Scientist: The target is an HTH marR-type domain-containing protein: MAINIFLIHIHEEMAEAIPKHLLEKLSKLYNKTNGNSFTHEEAQEILGITKSYAGRVLPELVKAGWIKSKREKSDGRRKIYYFNDLCEIINEIGKC

The starting minibinder is: SNEEEEIQKELDLLYILFQELLAIFAEYLKAKAKAKSSSSSSKKVKRLKRAIKRIARLIIKIADKHDNDEAKFIKMIAKRILKYLES

The predicted pose of the binder on its target:
């Protein structure tokens, strides 16, 4: 189990990239959308949560660098969320 | 049940390994950027690359045993990182 000892040592020196509860939600969003973009309403349906709670979760995923949002040009009240690619995600985590 | 406890222990391990993988990959990208101008950074790049491969392969092995959203997502990221290292 030498690899486990090595991983424990590294873990103590590194910051958490994503809290577990956010990873659970991110994973469900990704799998249900097949990595495609989604709306606030779709996130509510997929996660089974309220509009208010989705309004907390989605900005946290944006802040953590896993997704990004854009407002539709034709309807400024509507946000579309996109998954960031691997390099975008890791660059945001590395700034910490 | 004991089965549920073992599943949760493996999922907790996946979470820990995933955090380590992402952190080490971030260090790899930083070291790779510096290696253009330093031989010591080049040695660090090789060391980190080997560690990333070992961790990513372990993640895939553990994740393959589970059919849940987290395991699928973590496995997908690990595979993308391995593919990136081969480019």
């Amino acid at each position: 189990m030498a690899i486990n000892i090595f991983l424990i040592h590294i873990h103590e020196e590194m910051a958490e990239a994503i809290p577990k509860h956010l990873l659970e939600k991110l994973s469900k969003l990704y799998n249900k959308t097949n990595g495609n973009s989604f709306t606030h309403e779709e996130a509510q349906e997929i996660l089974g949560i309220t509009k208010s709670y989705a309004g907390r979760v989605l900005p946290e995923l944006v802040k953590a660098g896993w997704i990004k949002s854009k407002r539709e040009k034709s309807d400024g009240r509507r946000k579309i969320y996109y998954f960031n690619d691997l390099c975008e995600i890791i660059n945001e985590i590395g700034k910490c | 049940s004991n089965e549920e406890e073992e599943i949760q222990k493996e999922l907790d391990l996946l979470y820990i390994l995933f955090q380590e993988l992402l952190a080490i990959f971030a260090e790899y990208l930083k070291a790779k950027a510096k290696a253009k101008s330093s031989s010591s950074s080049s040695k660090k790049v090789k060391r980190l690359k080997r560690a990333i491969k070992r961790i990513a392969r372990l993640i895939i092995k553990i994740a393959d045993k589970h059919d849940n959203d987290e395991a699928k997502f973590i496995k997908m990221i690990a595979k993308r990182i391995l593919k990136y290292l081969e480019s």

Colleague: All structures and binding effects here are inferred by computation, not observed.

Scientist: Does F18L/M76I/R80Q hurt the binder's binding?

Colleague: Yes, it is predicted to hurt, so the starting design remains our template. In binder helix 1, Phe18 packs against target Leu23 and Trp66, whereas the smaller leucine reaches only Leu23. In helix 3, positions 76 and 80 keep their contacts with target Tyr30. Losing aromatic packing may matter, but no edit is isolated.

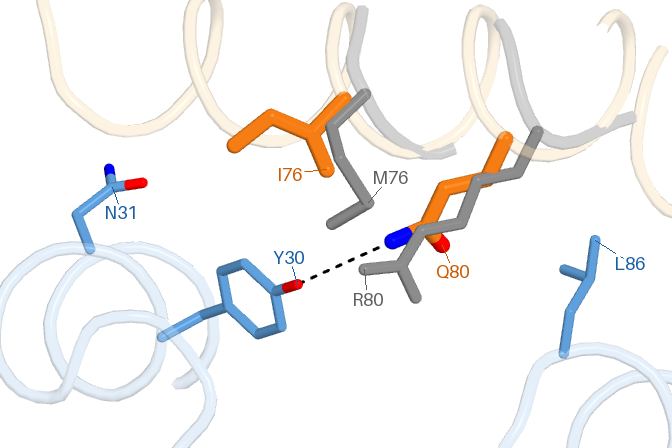
R80Q and M76I near target Tyr30, Asn31 and Leu86, with old side chains gray, new ones orange and target residues blue. Only one of the repeated predictions is pictured each time, with dashes for its possible hydrogen bonds; the text counts only contacts that most of the models share.

Scientist: Would the E27R mutant outcompete the template for the target?

Colleague: Plausibly not; they look evenly matched in the predictions, and the template stays. Neither side chain at this helix 1 position makes lasting target contact, which may explain why charge reversal is tolerated.

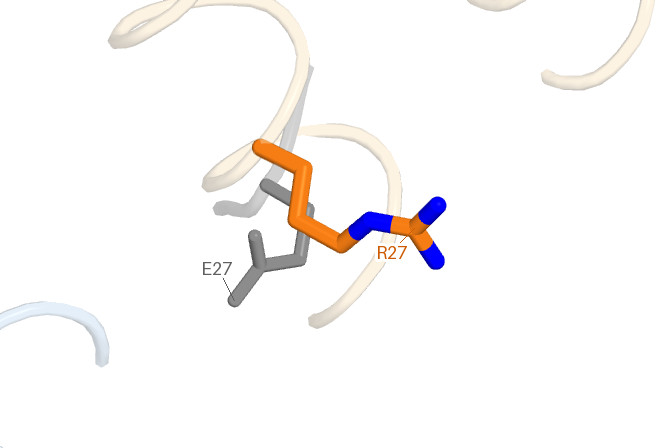
E27R, with no target residue close enough to draw.

Scientist: Any binding benefit from Y15M/E70R/R80L?

Colleague: None. It's a predicted liability. Met15 keeps the tyrosine's packing against target Lys20 and Leu23 but loses its hydrogen bonds. Arg70, in helix 3, forms a salt bridge with target Glu24, yet approaches the positive Lys20. Leu80 gives up the hydrogen bond to target Tyr30 and only grazes Leu86. A new salt bridge doesn't guarantee a net gain.

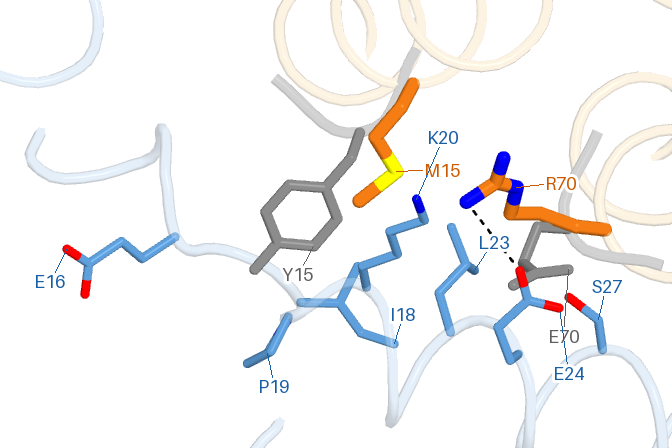
Y15M and E70R near target Glu16, Lys20, Leu23 and Glu24.

Scientist: Does the Q8E/F25N/I81Y mutant bind more tightly than the template?

Colleague: No; predicted binding is weaker. Position 8 loses a marginal contact with target Lys20. In helix 1, Phe25 covers target Leu86 and Ile90; asparagine keeps only Ile90, adding a hydrogen bond to its backbone. In helix 3, Tyr81 trades target Leu86 for Ile90 and a hydrogen bond to Asn91. Polar groups may suit this hydrophobic patch poorly.

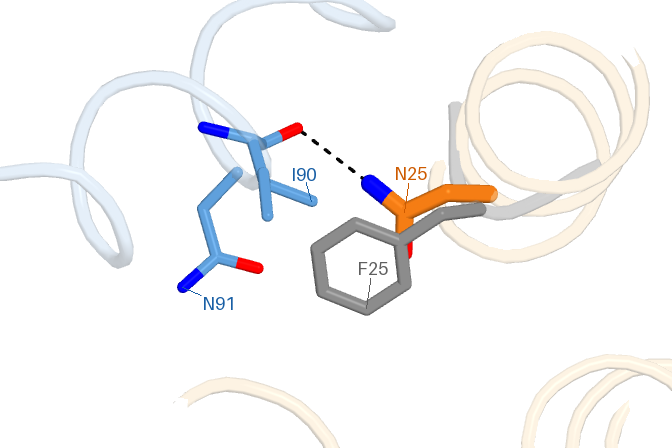
F25N near target Ile90 and Asn91, with the old binder laid onto the new pose.

Scientist: Is D69P/E70D likely to make the binder stickier?

Colleague: No, it is expected to be less sticky. In helix 3, Asp69 rests against target Ser27, Lys28 and Asn31; proline retains only the backbone hydrogen bond to Asn31. Asp70 adds a hydrogen bond to target Ser27 but stays beside the negative Glu24. Proline's rigidity or the lost side-chain bond to Asn31 could contribute.

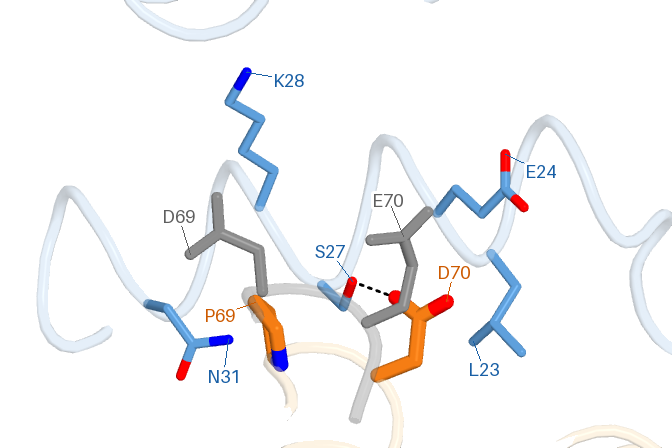
D69P and E70D near target Glu24, Ser27, Lys28 and Asn31.

Scientist: Does A23I make this a better or a worse binder?

Colleague: A better binder, by prediction, and it becomes the template. Both side chains at this helix 1 position touch target Met14, but the larger isoleucine plausibly fits it more snugly. Elsewhere, binder Ile16 gains contact with target His11 and binder Lys30 with target Gly94, while binder Gln19 stops packing against target Ala17.

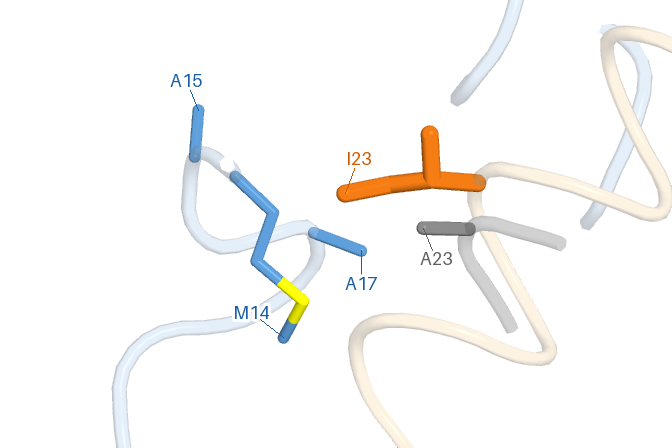
A23I near target Met14, Ala15 and Ala17.

Scientist: Does Q19N/E70L/I77M hurt binding?

Colleague: No, it is predicted to help, and all three edits enter the template. In helix 1, the shorter Asn19 preserves hydrogen bonds to the target backbone at Ala17 and Ile18. Leu70 removes a negative charge beside target Glu24 and leans on Leu23. In helix 3, Met77 packs against target Trp66, which isoleucine only brushed. Relieved repulsion and added packing are plausible causes, though inseparable here.

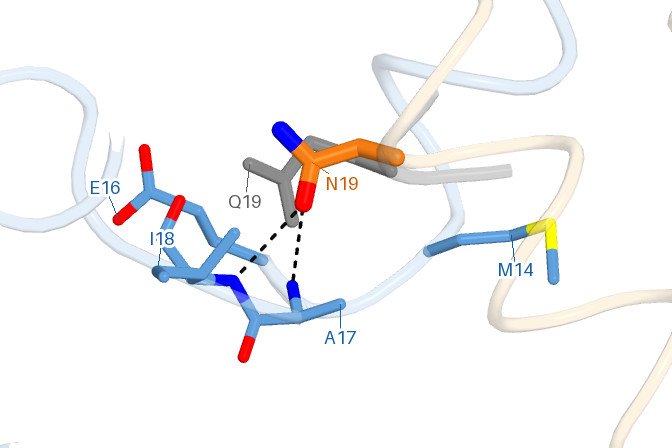
Q19N near target Glu16, Ala17 and Ile18.

Scientist: Would the Y15V/L29F mutant outcompete the template?

Colleague: Yes, the predictions suggest it would, so it becomes the template. Val15 still meets target Lys20 and Leu23, while giving up Pro19 and the hydrogen bonds to Glu16 and the Ile18 and Lys20 backbone. Those bonds seem dispensable in this pairing. Further along helix 1, Phe29 keeps target Ile90 and adds Cys87, perhaps because the ring covers more surface.

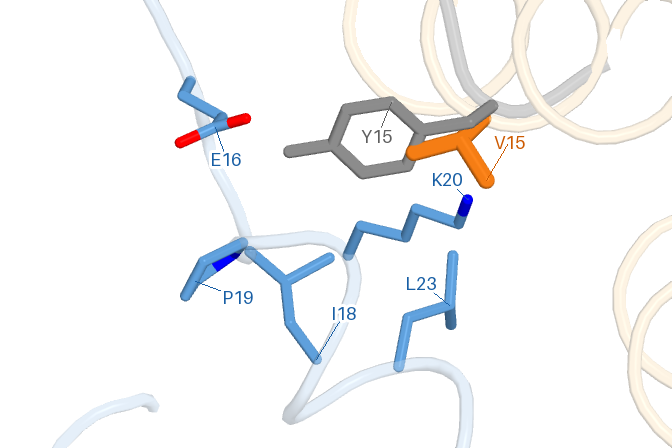
Y15V near target Glu16, Ile18, Pro19, Lys20 and Leu23.

Scientist: Any binding benefit from D12E/N19H?

Colleague: None. It's a large predicted liability. In helix 1, Asp12 forms a salt bridge with target Lys20, which the longer Glu12 scarcely contacts. His19 keeps the backbone hydrogen bond to target Ile18 but loses the one to Ala17. Binder Leu22, Lys30 and Ile74 also lose contacts, suggesting that the larger side chains disturb the wider fit.

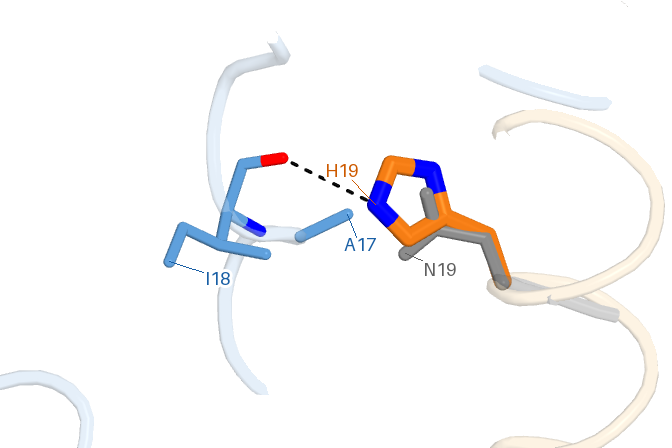
N19H near target Ala17 and Ile18, with the old binder laid onto the new pose.

Scientist: Does the I16V mutant bind the target more tightly?

Colleague: No, computed binding is essentially unchanged, so Ile16 stays. The shorter valine loses steady contact with target His11, suggesting that this helix 1 contact contributes little.

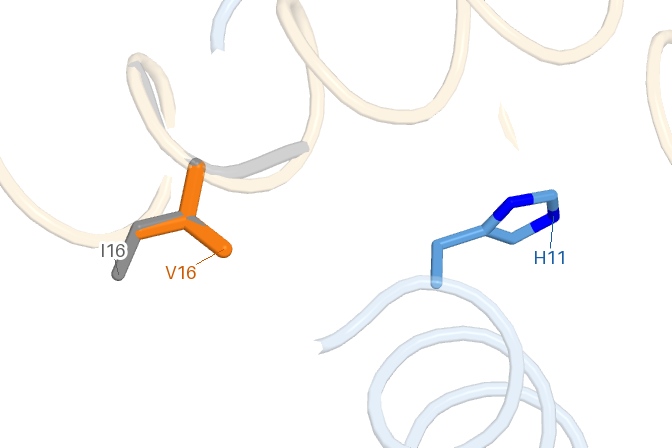
I16V near target His11.

Scientist: Is F25L likely to make the binder stickier?

Colleague: No, it is modelled as less sticky. Leucine retains target Ile90 but loses Leu86, and binder Lys30 loses its hydrogen bond to the target's Gly94 backbone. Asparagine also missed Leu86, so position 25 appears to need the ring's reach as well as hydrophobicity.

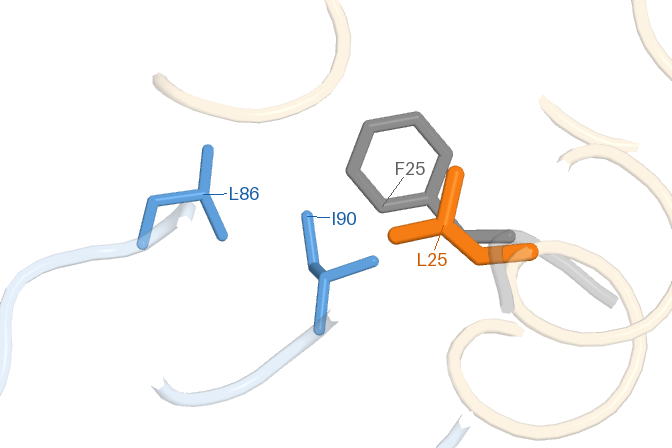
F25L near target Leu86 and Ile90.

Scientist: Does D69Q/L70V give a better or a worse binder?

Colleague: Neither; predicted binding stays comparable, and the template stands. Gln69 lets go of target Ser27 and Lys28 but keeps both hydrogen bonds to Asn31, which binder Lys72 now also touches. Val70, like leucine, sits against target Leu23 and Glu24 without introducing charge.

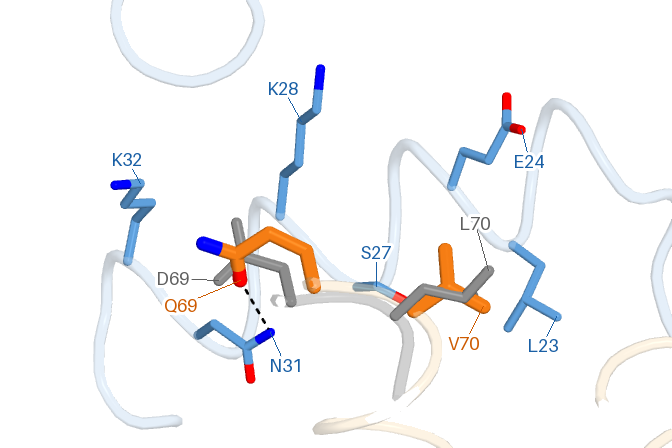
D69Q and L70V near target Leu23, Glu24, Ser27, Lys28 and Asn31.

Scientist: Does Y84N hurt binding?

Colleague: No, predicted binding is essentially unchanged, and Tyr84 stays. This helix 3 tyrosine only skims target Leu86 and Cys87, and asparagine still skims Leu86, so there is probably little to lose.

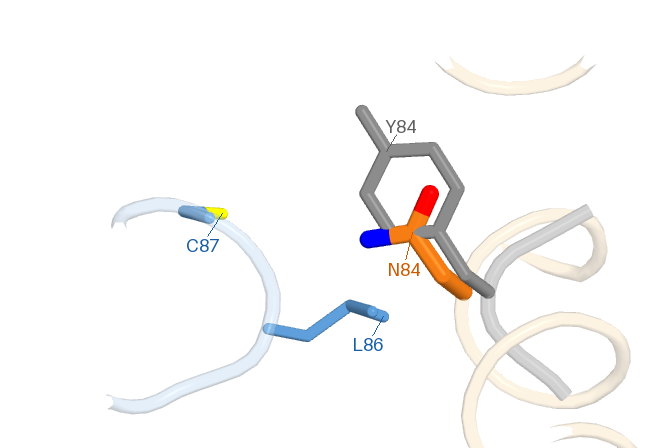
Y84N near target Leu86 and Cys87.

Scientist: Would the F18Y/F29M/D69S mutant outcompete the template?

Colleague: No, it is predicted to lose. Tyr18 keeps target Leu23 and Trp66, but Met29 loses target Cys87, and Ser69 touches only target Asn31, without hydrogen bonds. Binder Phe73 also parts from target Trp66. Any of these losses could contribute, as could adding a hydroxyl at the hydrophobic position 18.

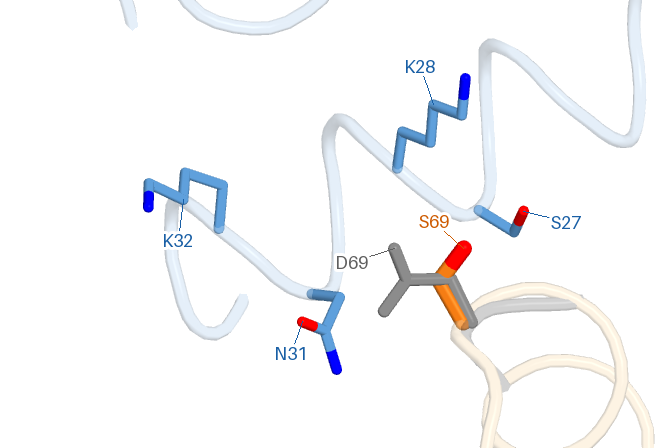
D69S near target Ser27, Lys28, Asn31 and Lys32.

Scientist: Any binding benefit from E20I/I24A?

Colleague: No predicted benefit and no harm, so neither edit is kept. In helix 1, Ile20 retains target His11 and adds Leu7, while position 24 has no stable target contact either way. The contacts don't explain why the extra packing brings nothing.

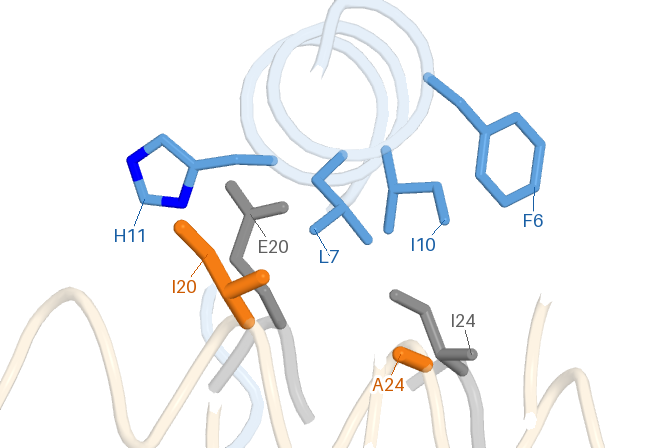
E20I and I24A with target Phe6, Leu7, Ile10 and His11.

Scientist: Does the M77R mutant bind more tightly than the template?

Colleague: No; predicted binding is far weaker. Met77 lightly contacts target Trp66, Leu86 and Ile89, whereas arginine grazes Tyr30, Asn84 and Leu86. Binder Phe25 loses target Leu86, and binder Arg80 loses its hydrogen bond to target Tyr30. A charge in these hydrophobic surroundings is probably costly and may displace its neighbors.

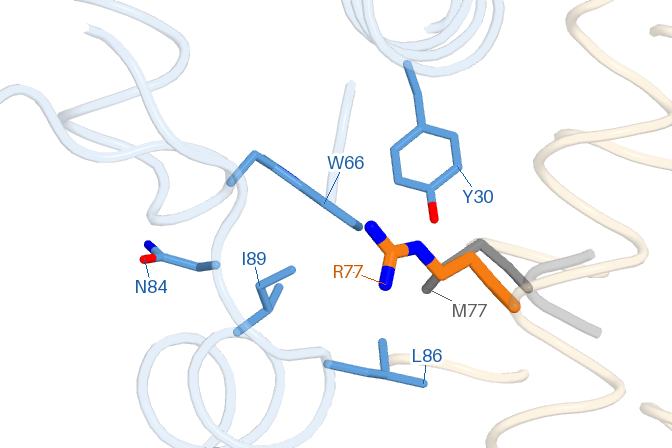
M77R near target Tyr30, Trp66, Asn84, Leu86 and Ile89.

Scientist: Which design is best overall?

Colleague: The template carrying Y15V/Q19N/A23I/L29F/E70L/I77M, predicted to bind far better than the start, with a confidently modelled interface: SNEEEEIQKELDLLVILFNELLIIFAEYFKAKAKAKSSSSSSKKVKRLKRAIKRIARLIIKIADKHDNDLAKFIKMMAKRILKYLES

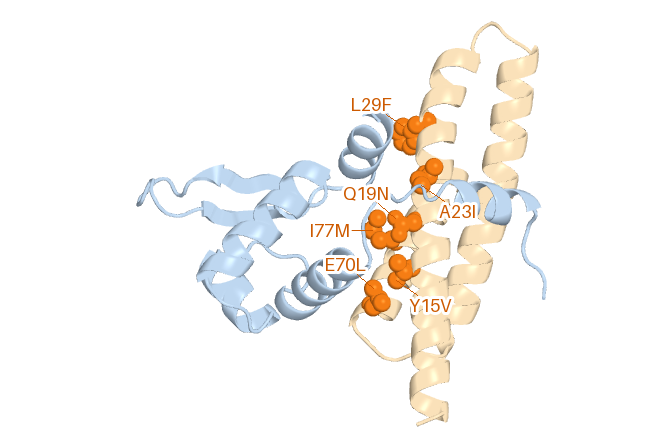
The final complex, with the target pale blue, the binder pale orange and side chains that differ from the start as orange spheres.

Scientist: What does this target want from a binder?

Colleague: The predictions favor a hydrophobic face on helices 1 and 3. Binder Phe18 and Phe73 cover target Leu23 and Trp66, while binder Phe25 and Phe29 span target Leu86, Cys87 and Ile90. Isoleucine is favored over alanine at binder position 23, valine suffices at 15, and an uncharged leucine or valine suits 70.

They also favor well-fitted polar contacts: binder Asp12 with target Lys20, Asn19 with the target's Ala17 and Ile18 backbone, aspartate or glutamine at 69 with target Asn31, and Arg80 with target Tyr30. These preferences come from combined edits and are less certain.

The predictions argue against arginine at 77, shrinking Phe25, and enlarging positions 12 and 19 together. The edits tried at binder positions 16, 20, 24, 27 and 84 make little predicted difference.